Mutating a minibinder against a Flavobacterium acetyltransferase

The target, a GNAT family acetyltransferase from Flavobacterium, had this sequence: MITIEEARTEHVQPIVKLWKALMDIHKEMDAEFFKDTDFWVEEYETTISETIELAFSDRKVFVALENEVVVGYATIYIERFAMVLYNSDPLFVIGDMMIEEQFRKQGIGELFIAEAKKMAKEFSVKKLMLHVFAKNQIAYQYFKQHGFEDMMCQMMMQVE

The 91-residue binder started from this one: GATLTEADDEDDTENTKTVILTIGSYYVKAILVRDGDKGVFVDAKLYRKGSDEPLAEKDMYIEVNPDDYEELMDLLKIDLMALYARAFSPY

The site on the target included a helical surface bearing Trp19, Trp40, Glu43, Thr47, Glu50 and Thr51, strands bearing Arg59, Tyr77 and Glu79, and loops around Phe56, Arg80 to Val84 and His131 to Phe133. The binder met it mainly with its helix, its C-terminal tail and several strands. Nothing was measured in a laboratory: all structures were computed, and every effect was judged from those predictions. Each step mutated the best binder so far, called the working design.

The first step put methionine in place of both Phe41 and Leu55, asparagine in place of Asp79 and isoleucine in place of Ala85. This variant was expected to bind far more weakly than the starting design. No reliable complex emerged, so its contacts were unknown. Asparagine could not reproduce Asp79's salt bridge to target Arg80, and branched isoleucine may have crowded target Tyr77, but no single mutation could be blamed.

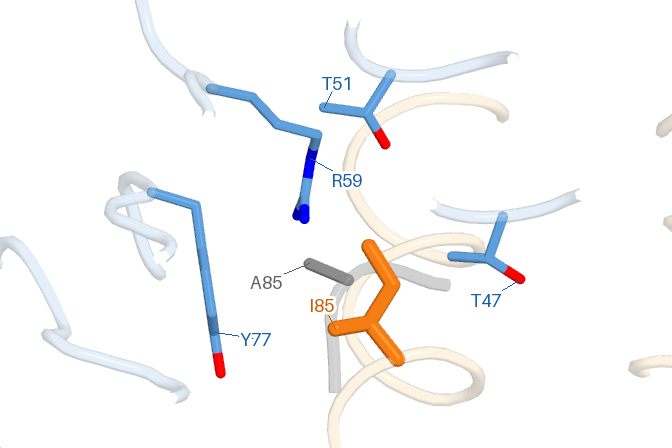
Isoleucine in place of binder Ala85 near target Thr47, Thr51, Arg59 and Tyr77, with the old side chain gray, the new one orange and target residues blue. These views use one predicted model apiece and draw its polar contacts as dashes; the text goes by what most predictions agree on, which may be fewer bonds.

The next step put asparagine in place of Ala85, in the binder's helix. In simulations of the complex, this variant was predicted to bind more favorably than the working design. Alanine had only rested against target Tyr77. Asparagine kept that contact and hydrogen-bonded to target Arg59 and Glu79. An amide can both donate and accept hydrogen bonds, which likely suited these oppositely charged neighbors and outweighed small losses at the binder's two ends. Asn85 was carried forward.

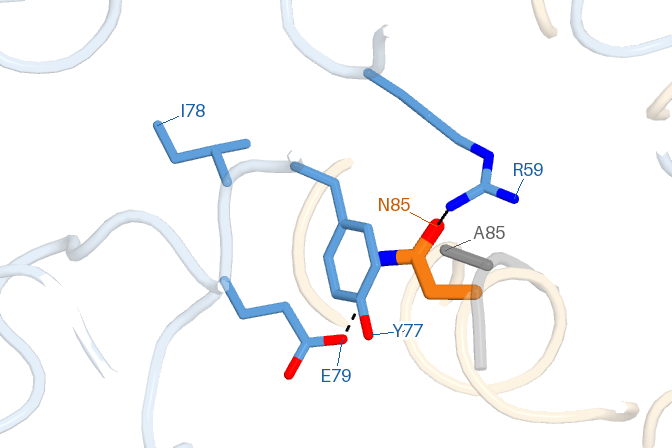
Asparagine in place of binder Ala85, with target Arg59, Tyr77, Ile78 and Glu79.

With phenylalanine in place of Tyr61, on the binder's fifth strand, the modelled binder might well hold the target just as before. Both residues formed a backbone hydrogen bond with target Ala82 and lay against Val84. Phenylalanine added contacts with target Met83, to no evident benefit. The tyrosine hydroxyl appeared dispensable, and the working design stayed unchanged.

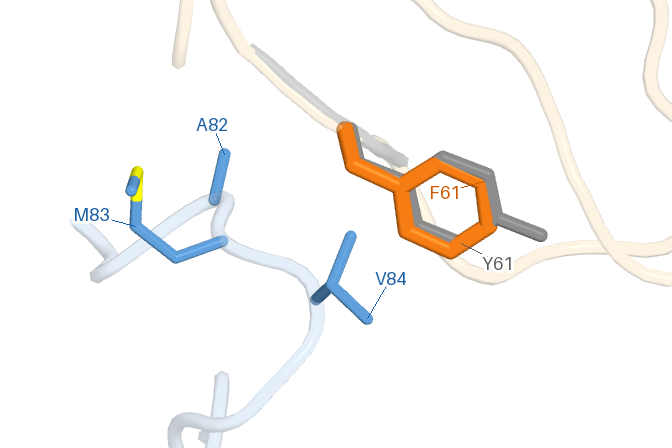
Phenylalanine in place of binder Tyr61, with target Ala82, Met83 and Val84.

Another step put leucine in place of Tyr26, valine in place of Ile78, phenylalanine in place of Tyr84 and tyrosine in place of Phe88. With these mutations, predicted binding was far weaker, and the binder could not be placed with confidence. Two hydrogen-bonding hydroxyls had gone, Tyr26's by target Glu43 and Tyr84's by target Thr47 and Thr51. Another had been added where Phe88 nestled among target Trp19, Trp40 and Tyr44. Any of these could have hurt.

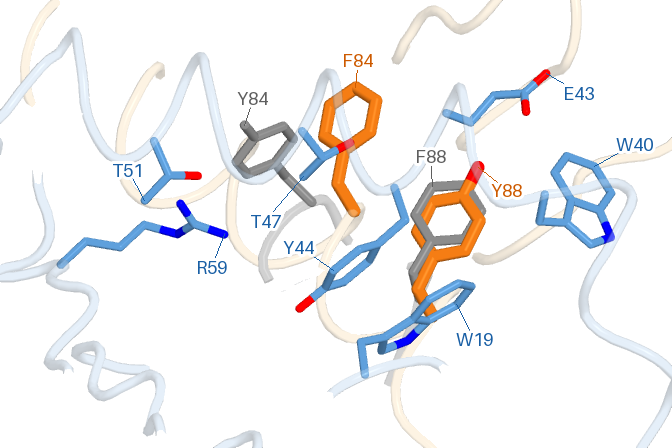
Tyrosine in place of binder Phe88 and phenylalanine in place of Tyr84, with target Trp19, Trp40, Glu43, Tyr44, Thr47, Thr51 and Arg59.

Next came leucine in place of Met81, phenylalanine in place of Tyr84, aspartate in place of Asn85 and isoleucine in place of Tyr91. This variant was predicted to bind worse and was set aside. Leu81 still touched target Phe56, Asp85 formed a salt bridge with target Arg59, and Ile91 traded target His26 for Phe133. Phe84, however, lost the hydrogen bonds to target Thr51 and the Thr47 backbone, a plausible cost that was never tested alone.

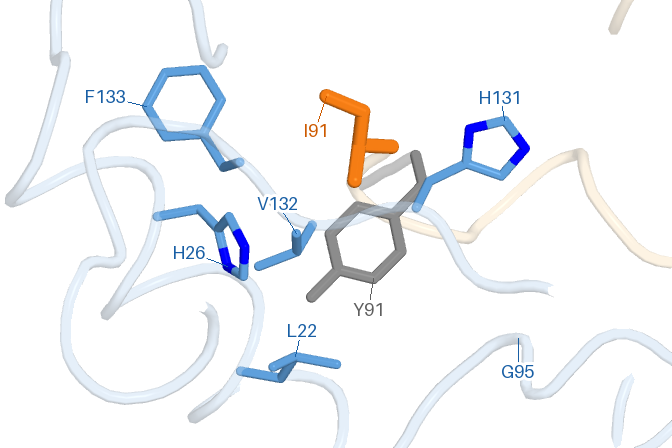
Isoleucine in place of binder Tyr91, with target Leu22, His26, Gly95, His131, Val132 and Phe133.

With tryptophan in place of Met60, the modelled binder engaged the target less strongly than the working design did. Either side chain touched target Ala82, but the neighboring binder Tyr61 lost its backbone hydrogen bond to that residue, and binder Ile78 and Asp79 each lost a contact. The bulky ring may have pushed the strand away from the target loop. Met60 stayed.

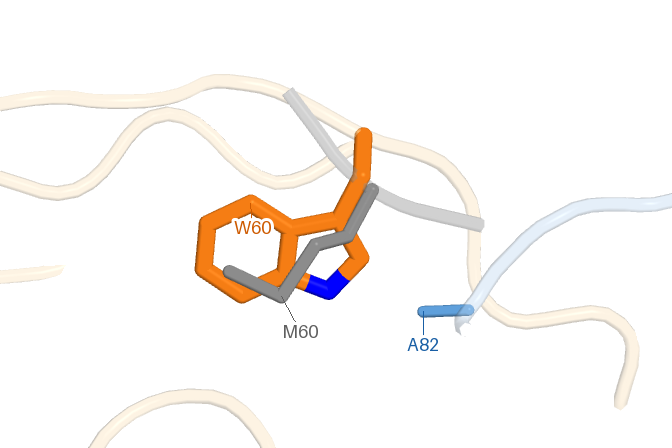
Tryptophan in place of binder Met60, with target Ala82.

The following step put arginine in place of Tyr84 and aspartate in place of Asn85. This variant was expected to bind more strongly than the working design. Arginine gave up the ring's packing but, unlike phenylalanine, preserved the hydrogen bonds to target Thr51 and the Thr47 backbone. Asp85 exchanged asparagine's hydrogen bonds for a salt bridge with target Arg59. Aspartate had also appeared in a variant predicted to be weaker, so the credit belonged to the pair, and both were carried forward.

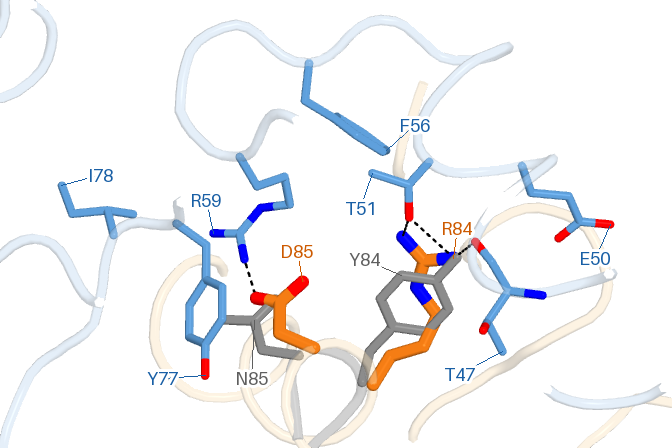
Arginine in place of binder Tyr84 and aspartate in place of Asn85, with target Thr47, Glu50, Thr51, Phe56, Arg59, Tyr77 and Ile78.

Phenylalanine in place of Tyr61 was then tried on this new background. In simulations, its computed binding was as favorable as the working design's. The backbone bond to target Ala82 and the packing against Met83 and Val84 were unchanged, again suggesting no role for the hydroxyl. Tyr61 was retained.

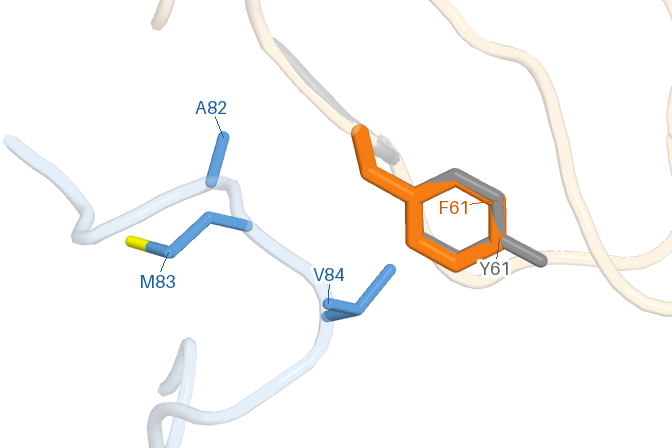
Phenylalanine in place of binder Tyr61, with target Ala82, Met83 and Val84.

With tyrosine in place of Gly1, glutamate in place of Asp79, tryptophan in place of Met81 and glutamine in place of Ser89, the binder was expected to hold the target far less avidly. The prediction gave no dependable arrangement. Every mutation enlarged a residue, including Met81 against target Phe56 and Arg59, and Ser89, which had hydrogen-bonded to target Asp96. Crowding was a reasonable guess.

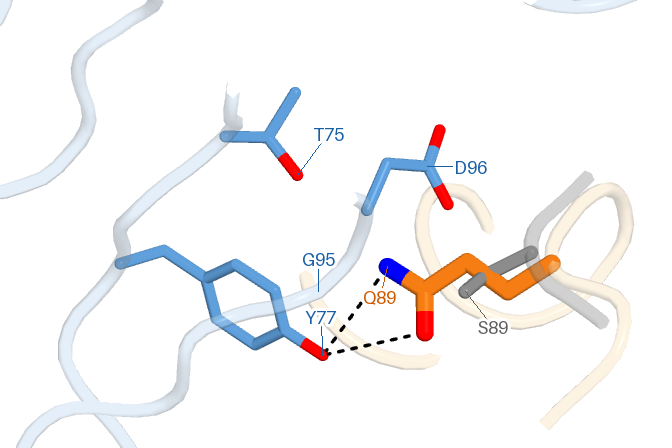
Glutamine in place of binder Ser89, with target Thr75, Tyr77, Gly95 and Asp96.

With glutamate in place of Arg86, in the helix, computed binding was weaker than for the working design. Arginine had formed a salt bridge with target Glu79, whereas glutamate set one negative charge beside another. Binder Lys58 picked up a bridge to Glu79, apparently without making up the loss. Arg86 stayed.

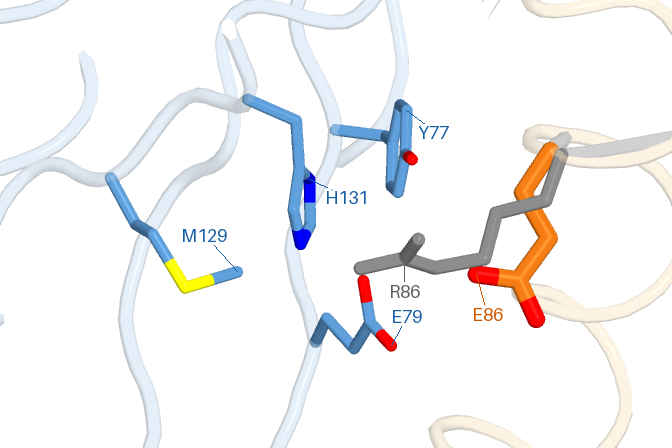
Glutamate in place of binder Arg86, with target Tyr77, Glu79, Met129 and His131.

A further step put methionine in place of both Phe41 and Ile78, glutamate in place of Tyr61 and alanine in place of Ser89. This variant was predicted to bind about equally and was not adopted. Glu61 kept the backbone pairing with target Ala82, which needs no ring. Met41 made no lasting contact and Ala89 lost the hydrogen bond to target Asp96, while Met78 reached target Arg80 and Pro90. The changes may each have been mild, or gains may have offset losses.

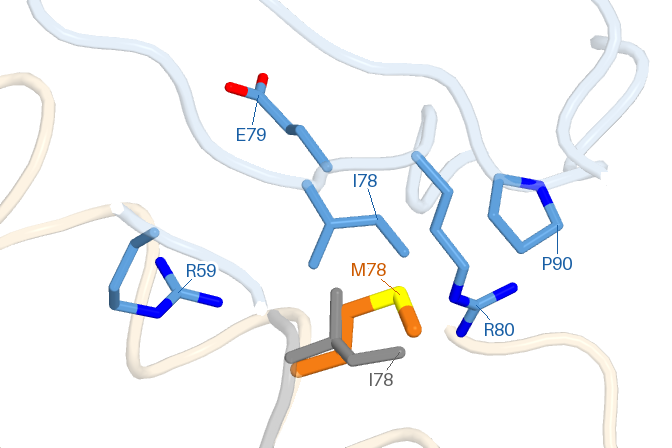
Methionine in place of binder Ile78, with target Arg59, Ile78, Glu79, Arg80 and Pro90.

With leucine in place of Ile23, aspartate in place of Tyr61 and valine in place of both Arg84 and Phe88, the binder was predicted to engage the target far less strongly. No convincing complex was found. Valine could neither supply Arg84's side-chain hydrogen bonds nor fill Phe88's space among the target's aromatic residues, making those two mutations likely suspects, though unproven ones.

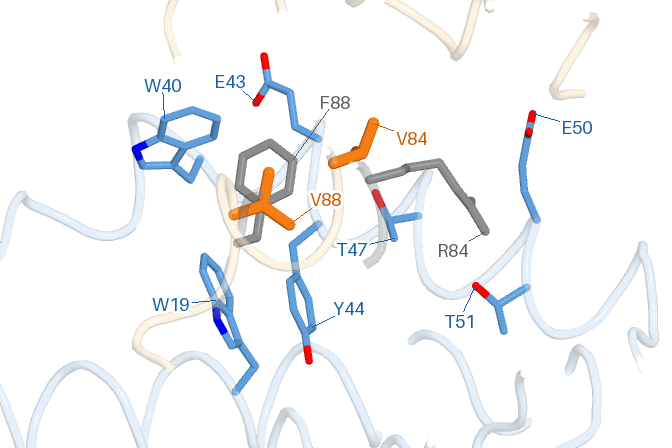
Valine in place of binder Phe88 and Arg84, with target Trp19, Trp40, Glu43, Tyr44, Thr47, Glu50 and Thr51.

Then came arginine in place of Ser25, glutamine in place of Met60, tryptophan in place of Leu75 and asparagine in place of Arg86. This variant was expected to bind far more weakly. Arg25 gained a salt bridge with target Glu50 and Trp75 reached target Pro90, but Gln60 only grazed target Ala82 and Asn86 lost the bridge to target Glu79. Binder Lys58 again stepped in there. The losses echoed earlier results at positions 60 and 86, though the contacts did not fully explain so large a drop.

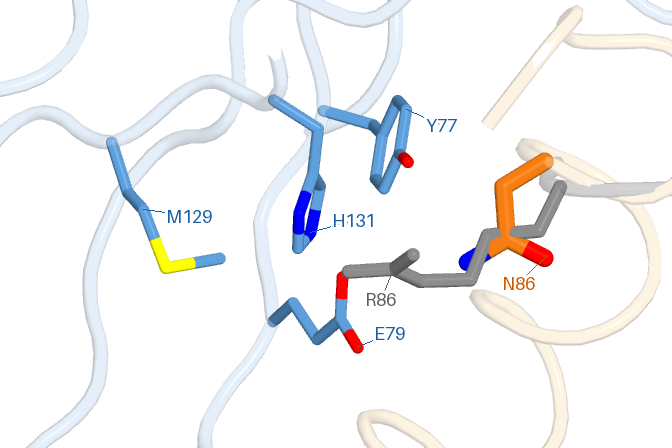
Asparagine in place of binder Arg86, with target Tyr77, Glu79, Met129 and His131.

The next mutation was asparagine in place of Tyr91, the binder's C-terminal residue. In simulations, this variant was predicted to bind as favorably as the working design. Tyrosine had leaned on target His131, and asparagine did likewise while adding a hydrogen bond to its backbone. The position seemed not to need a ring, but the working design was left as it was.

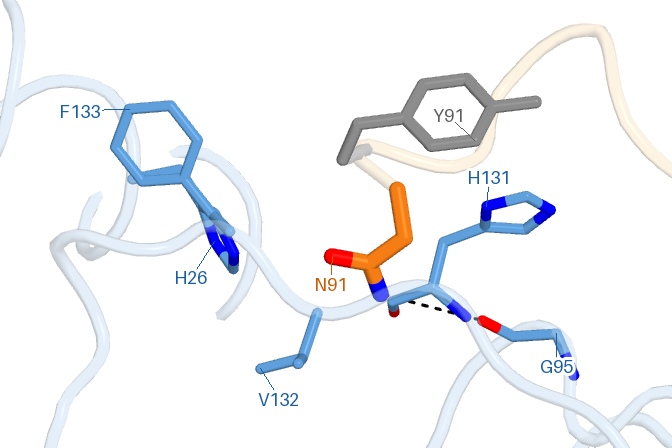
Asparagine in place of binder Tyr91, with target His26, Gly95, His131, Val132 and Phe133.

With asparagine in place of Leu55, alanine in place of Ile62, leucine in place of Ala82 and glycine in place of Ser89, the modelled binder might well hold the target far less avidly. Its position on the target became uncertain. Leu55 had offered a nonpolar surface to target Trp40, and binder Ala82 had sat against target Glu79, where leucine might not fit. Glycine may also have loosened the tail. These effects could not be separated.

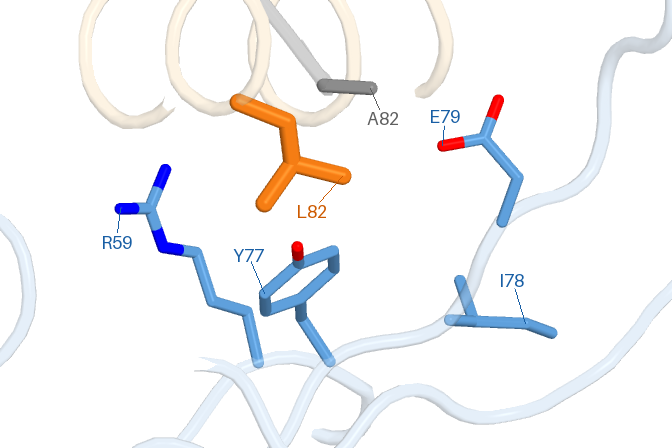
Leucine in place of binder Ala82, with target Arg59, Tyr77, Ile78 and Glu79.

With tyrosine in place of binder Ala82, predicted binding was weaker than for the working design. Tyrosine touched target Glu79 just as alanine had, with no new partner, and binder Ala2 lost contact with target Phe56. The contacts offered little explanation, although this result and the leucine variant were both consistent with limited room. Alanine stayed.

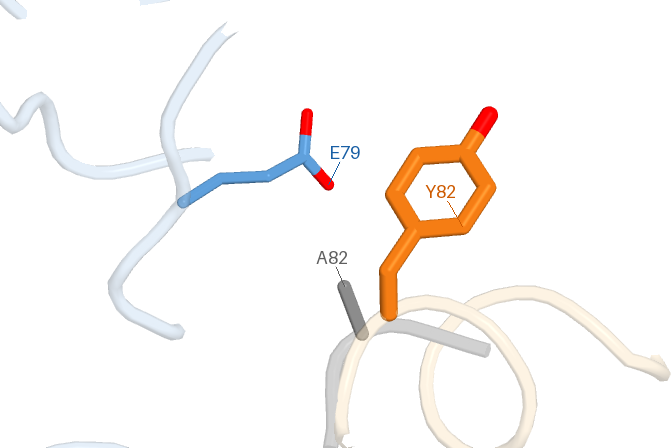
Tyrosine in place of binder Ala82, with target Glu79.

Another step put asparagine in place of Asp11, histidine in place of Tyr26, phenylalanine in place of Tyr61 and isoleucine in place of Tyr91. This variant was predicted to bind better, and all four mutations were kept. Ile91 extended its packing from target His131 to Val132 and Phe133. His26 made fewer contacts than tyrosine but kept a hydrogen bond to target Glu43, and binder Arg84 gained a salt bridge with target Glu50. Position 11 made no steady contact, and Phe61 repeated tyrosine's. Since Phe61 alone had been neutral and Ile91 had appeared in a variant predicted to be weaker, no one mutation could claim the gain.

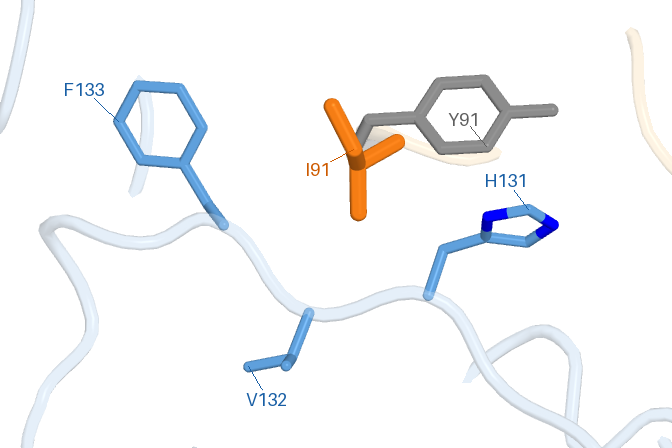
Isoleucine in place of binder Tyr91, with target His131, Val132 and Phe133.

That variant was the best overall, with a confidently modelled interface and far better predicted binding than the start. It carried Asn11, His26, Phe61, Arg84, Asp85 and Ile91 in this sequence: GATLTEADDENDTENTKTVILTIGSHYVKAILVRDGDKGVFVDAKLYRKGSDEPLAEKDMFIEVNPDDYEELMDLLKIDLMALRDRAFSPI

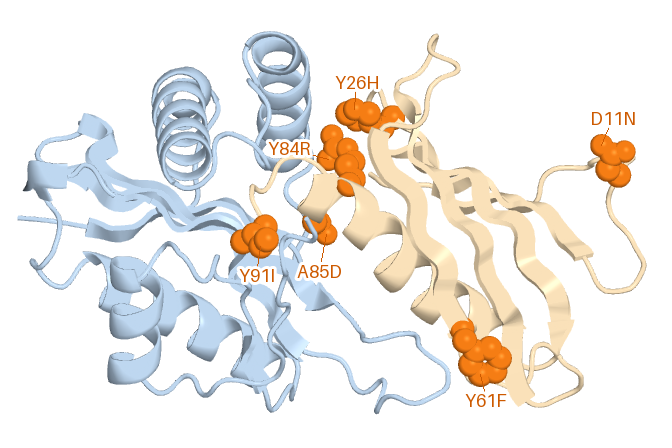
The whole final complex, with the target pale blue, the binder pale orange and the side chains that differ from the start as orange spheres.

For this target, the predictions favored a binder helix that matched the local polar groups: a hydrogen-bond donor such as arginine at 84 for target Thr47 and Thr51, asparagine or aspartate at 85 for target Arg59, and arginine at 86 for target Glu79. They also favored a small residue at binder position 82 and methionine at 60. The best design kept binder Phe88 among the target's aromatic residues and Asp79 against target Arg80, although neither was tested alone. Binder position 61 seemed to work largely through its backbone, position 91 accepted varied side chains, and both tyrosine and histidine at 26 hydrogen-bonded to target Glu43. The predictions argued against bulky rings at binder positions 60 and 82, a negative charge at 86 and, more tentatively, purely nonpolar residues at 84.